# Side-chain changes at the interface of a nanobody and ribonuclease H

The starting design was a 118-residue nanobody modelled against ribonuclease H from Myxococcota.

Target sequence: MDPIIAYTDGACSGNPGPAGVGVVLVCGDKRKEISAYIGEGTNNIAELMAVAHALEAIKDRAREVVIYTDSSYAIGVLSKGWKAKANVELIAKMRALAAGFSNLRFQWVRGHSGIVENERCDELAREAVKRRS

Starting nanobody: EVQLVESGGGLVQPGGSLRLSCTASGMTGPIIIMGWYRQAPGNQRELAATIALLGLTNYADSVKGRFTISRDKNTVYLQMNSLKPEDTAVYYCHLRLRGEGPRSANYWGQGTQVTVSS

Folding the sequences together gives this model.
Amino acid sequence: MDPIIAYTDGACSGNPGPAGVGVVLVCGDKRKEISAYIGEGTNNIAELMAVAHALEAIKDRAREVVIYTDSSYAIGVLSKGWKAKANVELIAKMRALAAGFSNLRFQWVRGHSGIVENERCDELAREAVKRRS
Amino acid sequence: EVQLVESGGGLVQPGGSLRLSCTASGMTGPIIIMGWYRQAPGNQRELAATIALLGLTNYADSVKGRFTISRDKNTVYLQMNSLKPEDTAVYYCHLRLRGEGPRSANYWGQGTQVTVSS
Repeated sequence: MDPIIAYTDGACSGNPGPAGVGVVLVCGDKRKEISAYIGEGTNNIAELMAVAHALEAIKDRAREVVIYTDSSYAIGVLSKGWKAKANVELIAKMRALAAGFSNLRFQWVRGHSGIVENERCDELAREAVKRRS
Repeated sequence: EVQLVESGGGLVQPGGSLRLSCTASGMTGPIIIMGWYRQAPGNQRELAATIALLGLTNYADSVKGRFTISRDKNTVYLQMNSLKPEDTAVYYCHLRLRGEGPRSANYWGQGTQVTVSS
């Protein structure tokens, strides 16, 4: 079975400020995009919520899933066991959501590096902020 | 067809409380955000409170500490305490669903009047 690959990016106009998320999901030759405004937040909230939107969109939780993010914060709190000093309740709920996946891993990707899917997520997130929807 | 049924508005004295509710039905996708916007006469519609995926809440500064938003499945509630005359407005339930394309689909209720007056 093909793995589900999710590229995620958050955008925030100001910190705090209007925030949005962009997600690109790929499974074999299938592709789905998400562009969603999430209200006021911080850069870190936007990055966490982009991952949350990706995980929520994946219904087959037994399948191999790889989440790409350019957020070292998200990687740290979701994959490396960093202690949550802020966003404690959100991170706890995200960890519970992630625990429902039997084969989930996170992969860091350098932002603005020319990776097509990551650049598309940035565009989707920024469009959501502009549109407020 | 998506429907939003609002209730709980009315007339209340300053310092009083009201609880709004809104139940969504007929959705074609997952709920991303539910919430309340308000519009006073002569003003633009503004956010009062929203609750998003994983329970992430947002409040207008003018209502923080006085309003509490919560959600149970397809129903969103707004507990409004310590009401002030400036809270007088039509309150609109807002629903955002994940759409078939990348963008969310937005839906609005008919609105319920809240009047705070002695």

All structures, and all judgements of whether binding rose, fell or held, were computed rather than measured. Residues are numbered sequentially along each chain, not by an antibody scheme.

The binder's CDR2 laid Leu53, Leu54 and Leu56 across a helical target surface that included Met49, Ala52, His53 and Leu90, while its Asn58 hydrogen-bonded to the backbone of target Glu40. In CDR1, Ile32 rested on target His53. CDR3 ran beside a target strand, its Arg96 and Pro102 bonding to the backbone and its Arg98 forming a salt bridge with target Glu56.

## 1. L54F

The predicted outcome of L54F for engagement of the target was a loss. In CDR2, phenylalanine kept the leucine's contacts with target Ala52, Leu90, Lys93 and Met94 and added Leu97, but binder Leu53 lost target Glu56. The larger ring may have disturbed its neighbour. The starting design remained the incumbent, the best design so far.

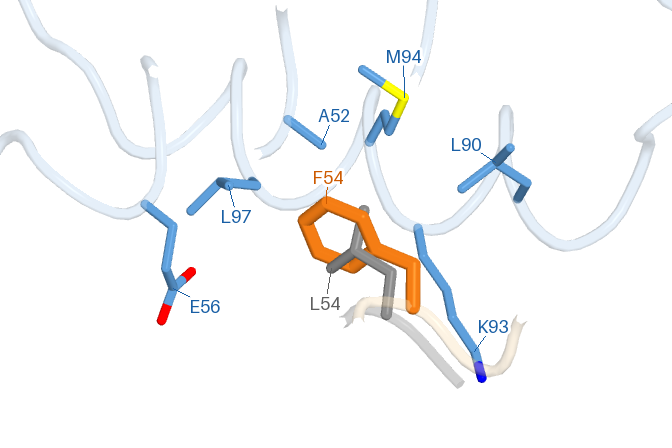
L54F near target Ala52, Leu90, Lys93, Met94 and Leu97, with the old side chain gray, the new one orange and target residues blue. These views use one predicted model apiece and draw its polar contacts as dashes; the discussion ignores those that don't recur across predictions.

## 2. P30K

With P30K, predicted affinity improved over the incumbent. The CDR1 proline had only grazed target Glu56, whereas lysine packed against it, plausibly helped by its length and opposite charge. The pose also shifted: framework Tyr37 reached target Arg132 and Ser133, and framework Leu47 met the target's own Tyr37, while binder Arg96 and Pro102 gave up some contacts. P30K was carried forward.

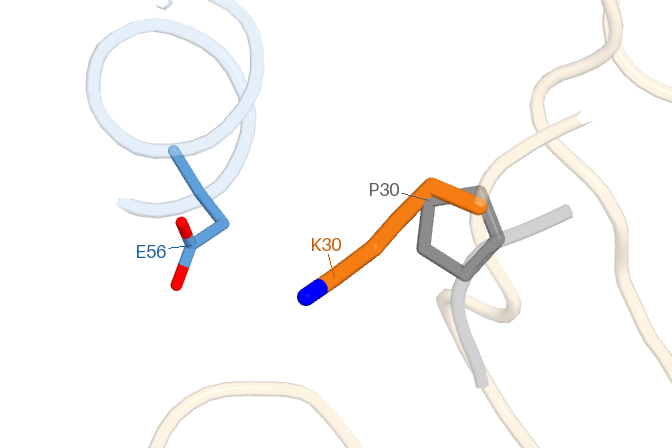
P30K with target Glu56.

## 3. N58V and R103K

N58V with R103K left the nanobody a much weaker predicted binder. In CDR2, valine still lay against target Gly39 and Glu40 but lacked the amide that had bonded to the backbone of Ile38 and Glu40. In CDR3, Arg103 had formed a salt bridge with target Glu33, and lysine found no lasting partner. Either loss could have mattered, and neither change was kept.

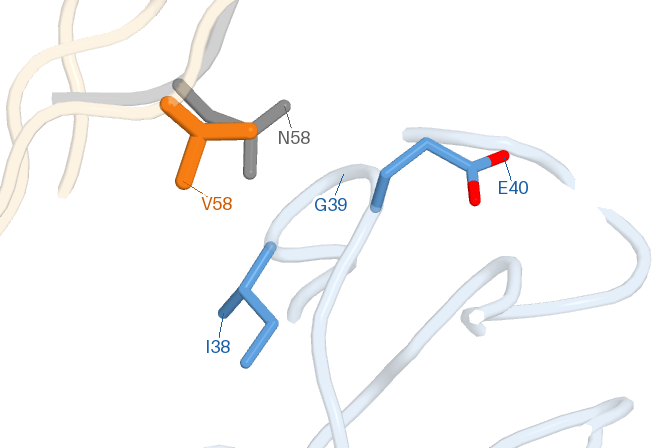
N58V with target Ile38, Gly39 and Glu40.

## 4. N58D and R98K

All told, the N58D and R98K variant was predicted to bind far more weakly, and it was dropped. It could not be placed reliably on the target, so its contacts were unknown. Aspartate cannot donate the hydrogen bonds that binder Asn58 offered the target backbone, and lysine might not have reproduced the packing of binder Arg98 on target Ile34 and Ala57.

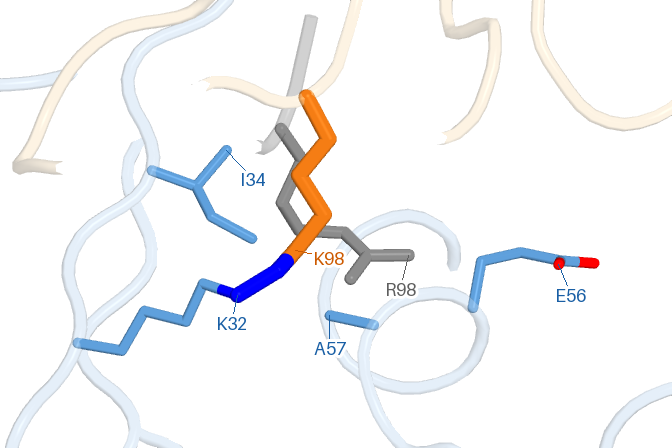
R98K with target Lys32, Ile34, Glu56 and Ala57.

## 5. L54F on the P30K background

It seemed from the modelling that L54F, now alongside Lys30, bound far less strongly than the incumbent. The ring gained target Ala52 and Leu97 but lost Met94, and the pose moved, undoing the contacts of framework Tyr37 and Leu47. Extra bulk here was perhaps accommodated only by repositioning the whole binder. Leucine stayed.

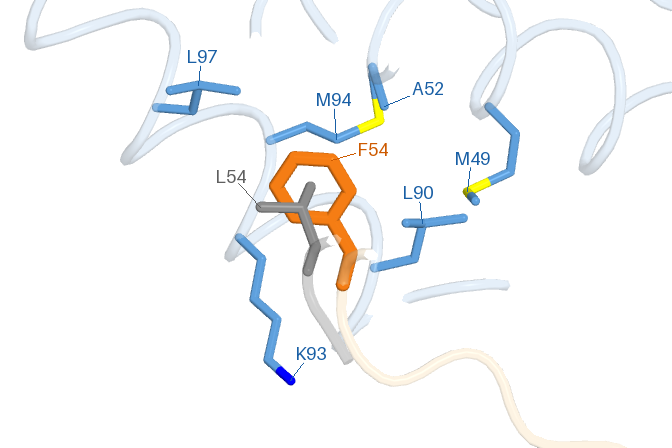
L54F among target Met49, Ala52, Leu90, Lys93, Met94 and Leu97.

## 6. I32Y and L54Y

Against the incumbent, I32Y with L54Y was expected to lose heavily on binding. Binder Ile32 had packed on target His53, and binder Leu54 on target Leu90, Lys93 and Met94. With two tyrosines, no trustworthy arrangement emerged. Crowding at either site was a possible cause, and both changes were discarded.

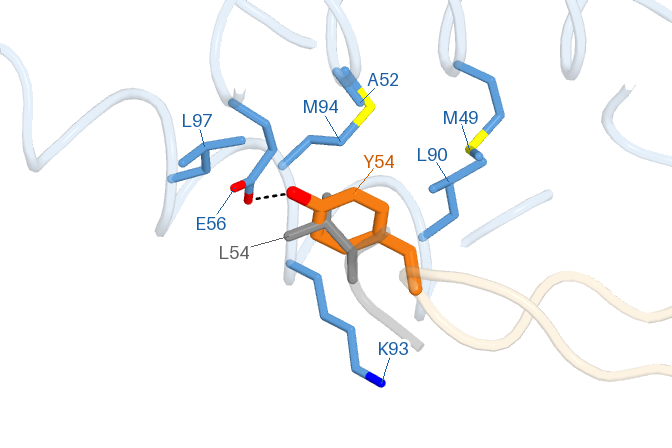
L54Y with target Ala52, Leu90, Lys93, Met94 and Leu97.

## 7. I32L and P102G

The computed outcome of I32L with P102G was an improvement in binding. In CDR1, leucine kept target His53 and also reached Ile34. In CDR3, glycine preserved the proline's backbone hydrogen bond with target Glu33, while binder Arg98 lost target Ala57. Broader packing or a freer loop could have been responsible, but the two were not separated. Both changes entered the incumbent.

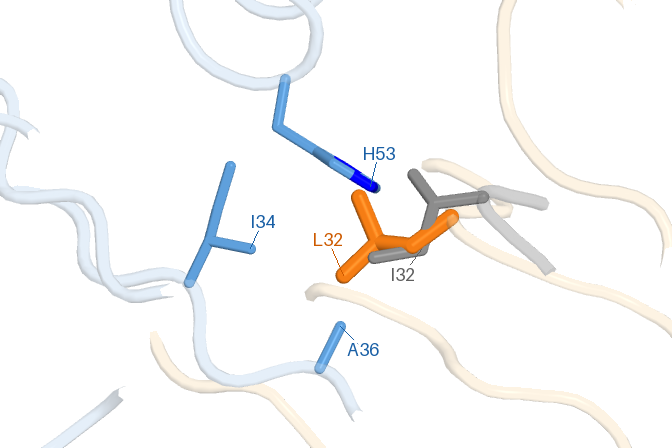
I32L with target Ile34, Ala36 and His53.

## 8. G101S

With G101S, predicted affinity stayed near the incumbent's. Neither glycine nor serine at this CDR3 position touched the target consistently, which probably explained the indifference. Glycine was retained.

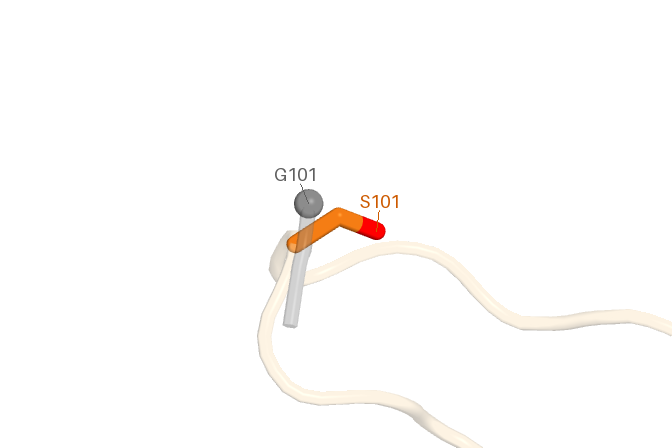
G101S, with no target residue near enough to be drawn.

## 9. L53S and L54V

L53S with L54V made the nanobody a weaker binder in the prediction. Binder Leu53 had packed against target His53 and Glu56, which serine only brushed. Valine at position 54 met target Ala52 and Glu56 instead of Lys93 and Met94, and the backbone hydrogen bond to Lys93 disappeared. The shorter pair apparently covered the helices less well and was not kept.

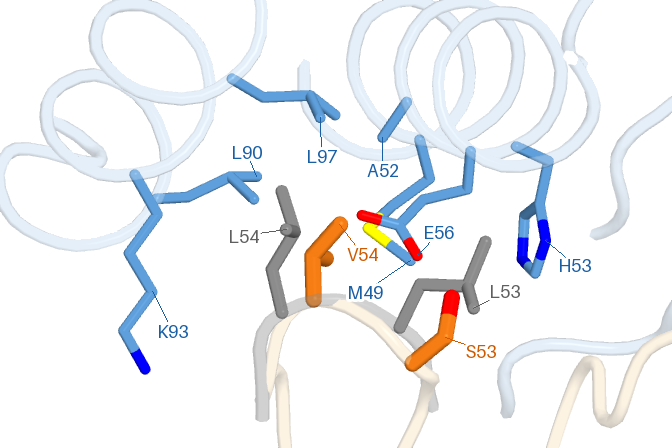
L53S and L54V with target Ala52, His53, Glu56 and Lys93.

## 10. R98L

Overall, the R98L variant was predicted to bind far more strongly. The CDR3 arginine had lain against target Ile34 and Lys32, bringing two positive charges together. Leucine kept the Ile34 contact, and binder Ser104 gained a backbone hydrogen bond with target Glu33. Removing the repulsion probably let the loop settle along the strand. This variant became the incumbent.

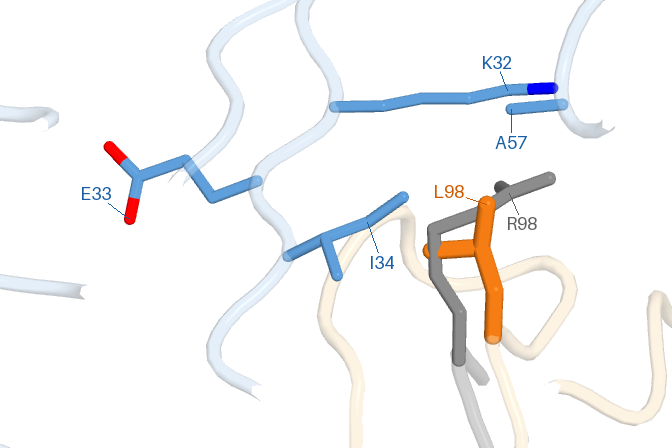
R98L with target Lys32, Glu33, Ile34 and Ala57.

## 11. S104G and N106A

The S104G and N106A variant appeared, by computation, to bind much less strongly than the incumbent. In CDR3, Ser104 had bonded to the backbone of target Glu33 and Ser35 and touched Ile34, while Asn106 had hydrogen-bonded to target Ser133. Neither replacement held a steady contact. New contacts from binder Arg96 and Leu98 evidently did not compensate, and the variant was dropped.

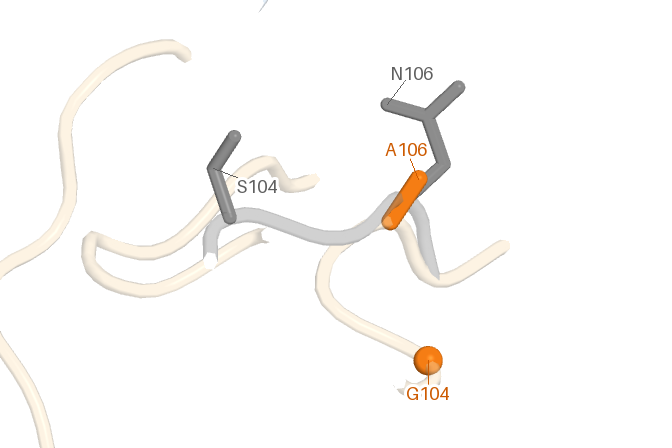
S104G and N106A, with the old binder laid onto the new pose and no target residue near enough to be drawn.

## 12. G55K

Against the incumbent, G55K roughly tied on predicted binding. Like glycine, lysine at this CDR2 position only skimmed target Lys93, suggesting a peripheral site. Binder Leu98 picked up target Lys32 without evident benefit, and the incumbent stood.

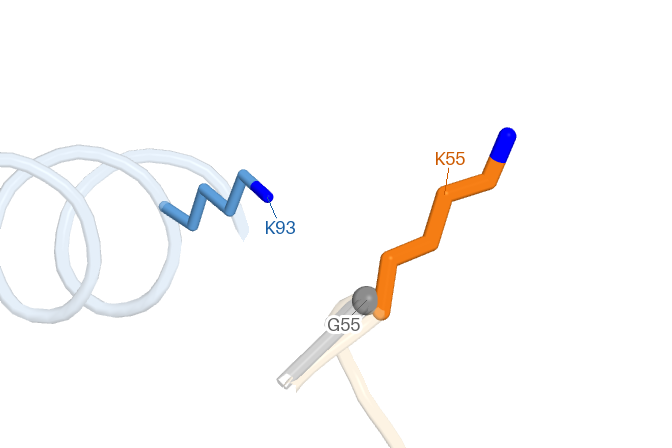
G55K with target Lys93.

## 13. L53F

The predicted outcome of L53F for engagement of the target was essentially no change. The CDR2 ring kept target His53 and Glu56 and added Ala52. Elsewhere, binder Lys30, Ile33 and Leu56 gained contacts while Leu32 and Leu54 lost some, an exchange that may have cancelled out. Leucine was retained.

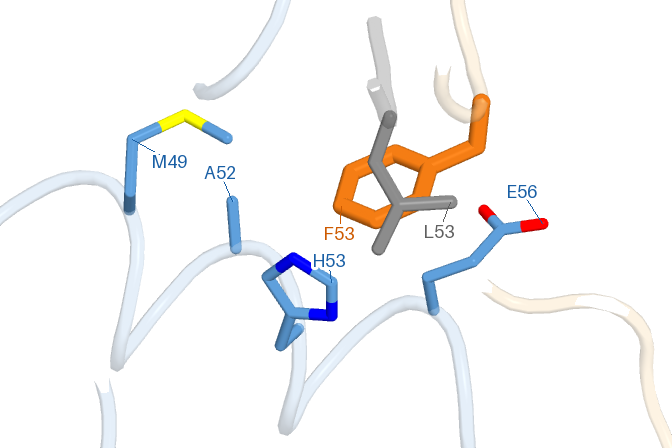
L53F with target Met49, Ala52, His53 and Glu56.

## 14. L32Y

With L32Y, predicted affinity diminished sharply versus the incumbent. The CDR1 tyrosine touched target Ile34 and His53 as leucine had, but binder Leu98 lost target Ile34 and binder Leu54 lost target Leu90. The larger, more polar side chain may have loosened the surrounding packing, consistent with the earlier variant containing I32Y. The change was discarded.

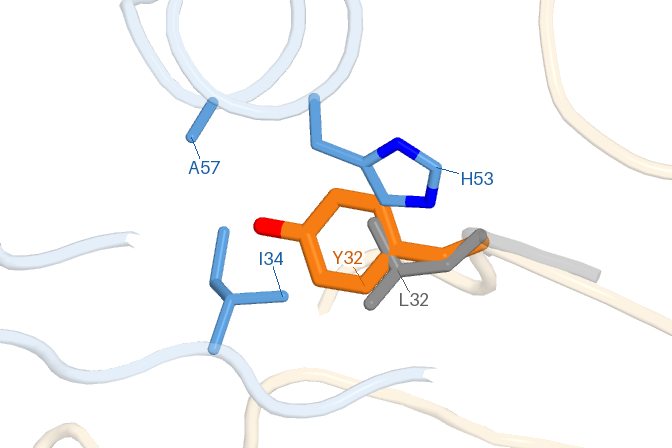
L32Y with target Ile34, His53 and Ala57.

## 15. I33V and R96L

I33V with R96L left a weaker predicted binder and was not kept. Position 33 in CDR1 scarcely met the target in either form. In CDR3, leucine packed on target Ala36 and removed a positive charge near Arg131, but forfeited the arginine's hydrogen bond to the Ser35 backbone. Binder Lys30, Leu32 and Leu54 also lost contacts. The missing bond may have outweighed the charge relief, although I33V could have contributed.

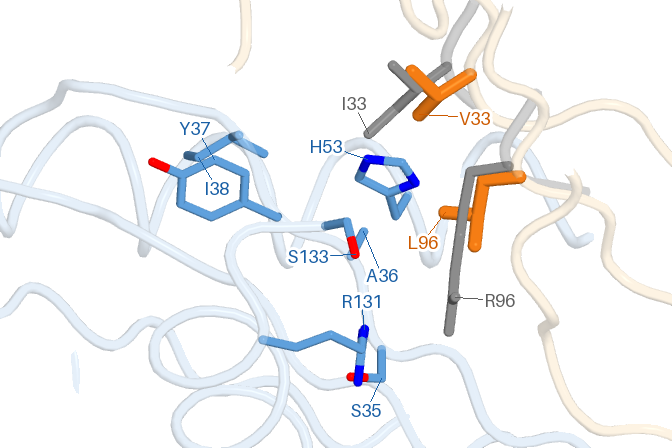
I33V and R96L with target Ser35, Ala36, His53 and Arg131.

## 16. S104T

All told, the S104T variant was modelled as binding about equally well. In CDR3, threonine kept the contact with target Ile34 and the bond to the Ser35 backbone, presumably through its hydroxyl, but lost the backbone bond to Glu33. Binder Leu32 also lost target Ile34. A new salt bridge between binder Glu100 and target Lys59 may have offset these losses. Serine stayed.

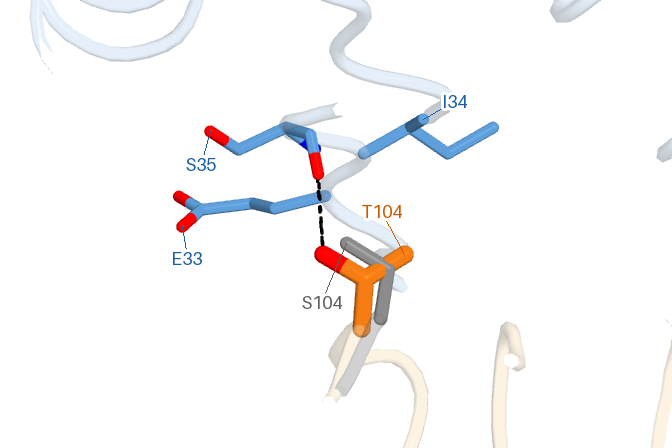
S104T with target Glu33, Ile34 and Ser35.

## 17. R103P

It seemed from the prediction that the R103P variant bound far less strongly than the incumbent. The CDR3 arginine had merely sat near the like-charged target Arg120, and proline hardly reached target Glu33. Binder Gly102, however, lost its backbone hydrogen bond with that glutamate, suggesting that proline's rigidity distorted the loop. Arginine was retained.

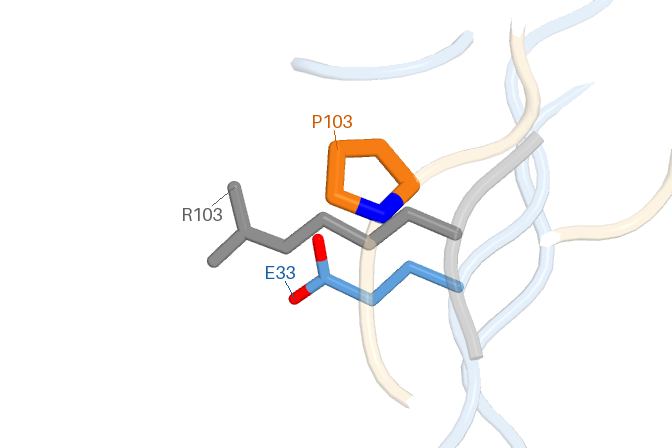
R103P with target Glu33.

## The final design and what the target favored

The best design was variant 10, carrying P30K, I32L, R98L and P102G. Its predicted binding was far better than that of the start, and its interface was modelled with confidence.

Final nanobody: EVQLVESGGGLVQPGGSLRLSCTASGMTGKILIMGWYRQAPGNQRELAATIALLGLTNYADSVKGRFTISRDKNTVYLQMNSLKPEDTAVYYCHLRLLGEGGRSANYWGQGTQVTVSS

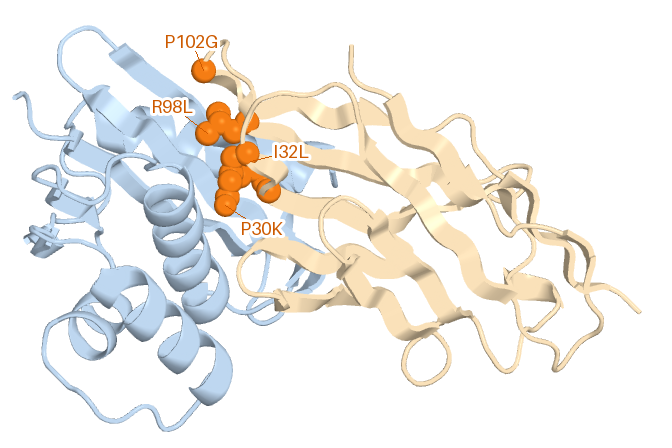
The final complex, with the target pale blue, the binder pale orange and side chains that differ from the start as orange spheres.

On the target's helices, the predictions favored medium-sized hydrophobic side chains: leucine at binder position 54, against target Leu90, Lys93, Met94 and Leu97, and leucine or phenylalanine at binder position 53. Binder position 32 suited an aliphatic residue between target His53 and Ile34. Charge preferences were local, with lysine favored at binder position 30 opposite target Glu56, and neutral leucine at binder position 98 near target Lys32.

Along the target's strand and C-terminus, the favored designs kept hydrogen bonds from binder Asn58, Arg96, Asn106, the backbone at 102 and a serine or threonine at 104, supported by framework Tyr37. Much of that evidence came from paired changes. Binder positions 55 and 101 tolerated the substitutions tried. The predictions disfavored aromatic rings at binder positions 32 and 54, shortening 53 and 54 together, proline at 103, and variants that stripped away the side chains bonding to the target's backbone.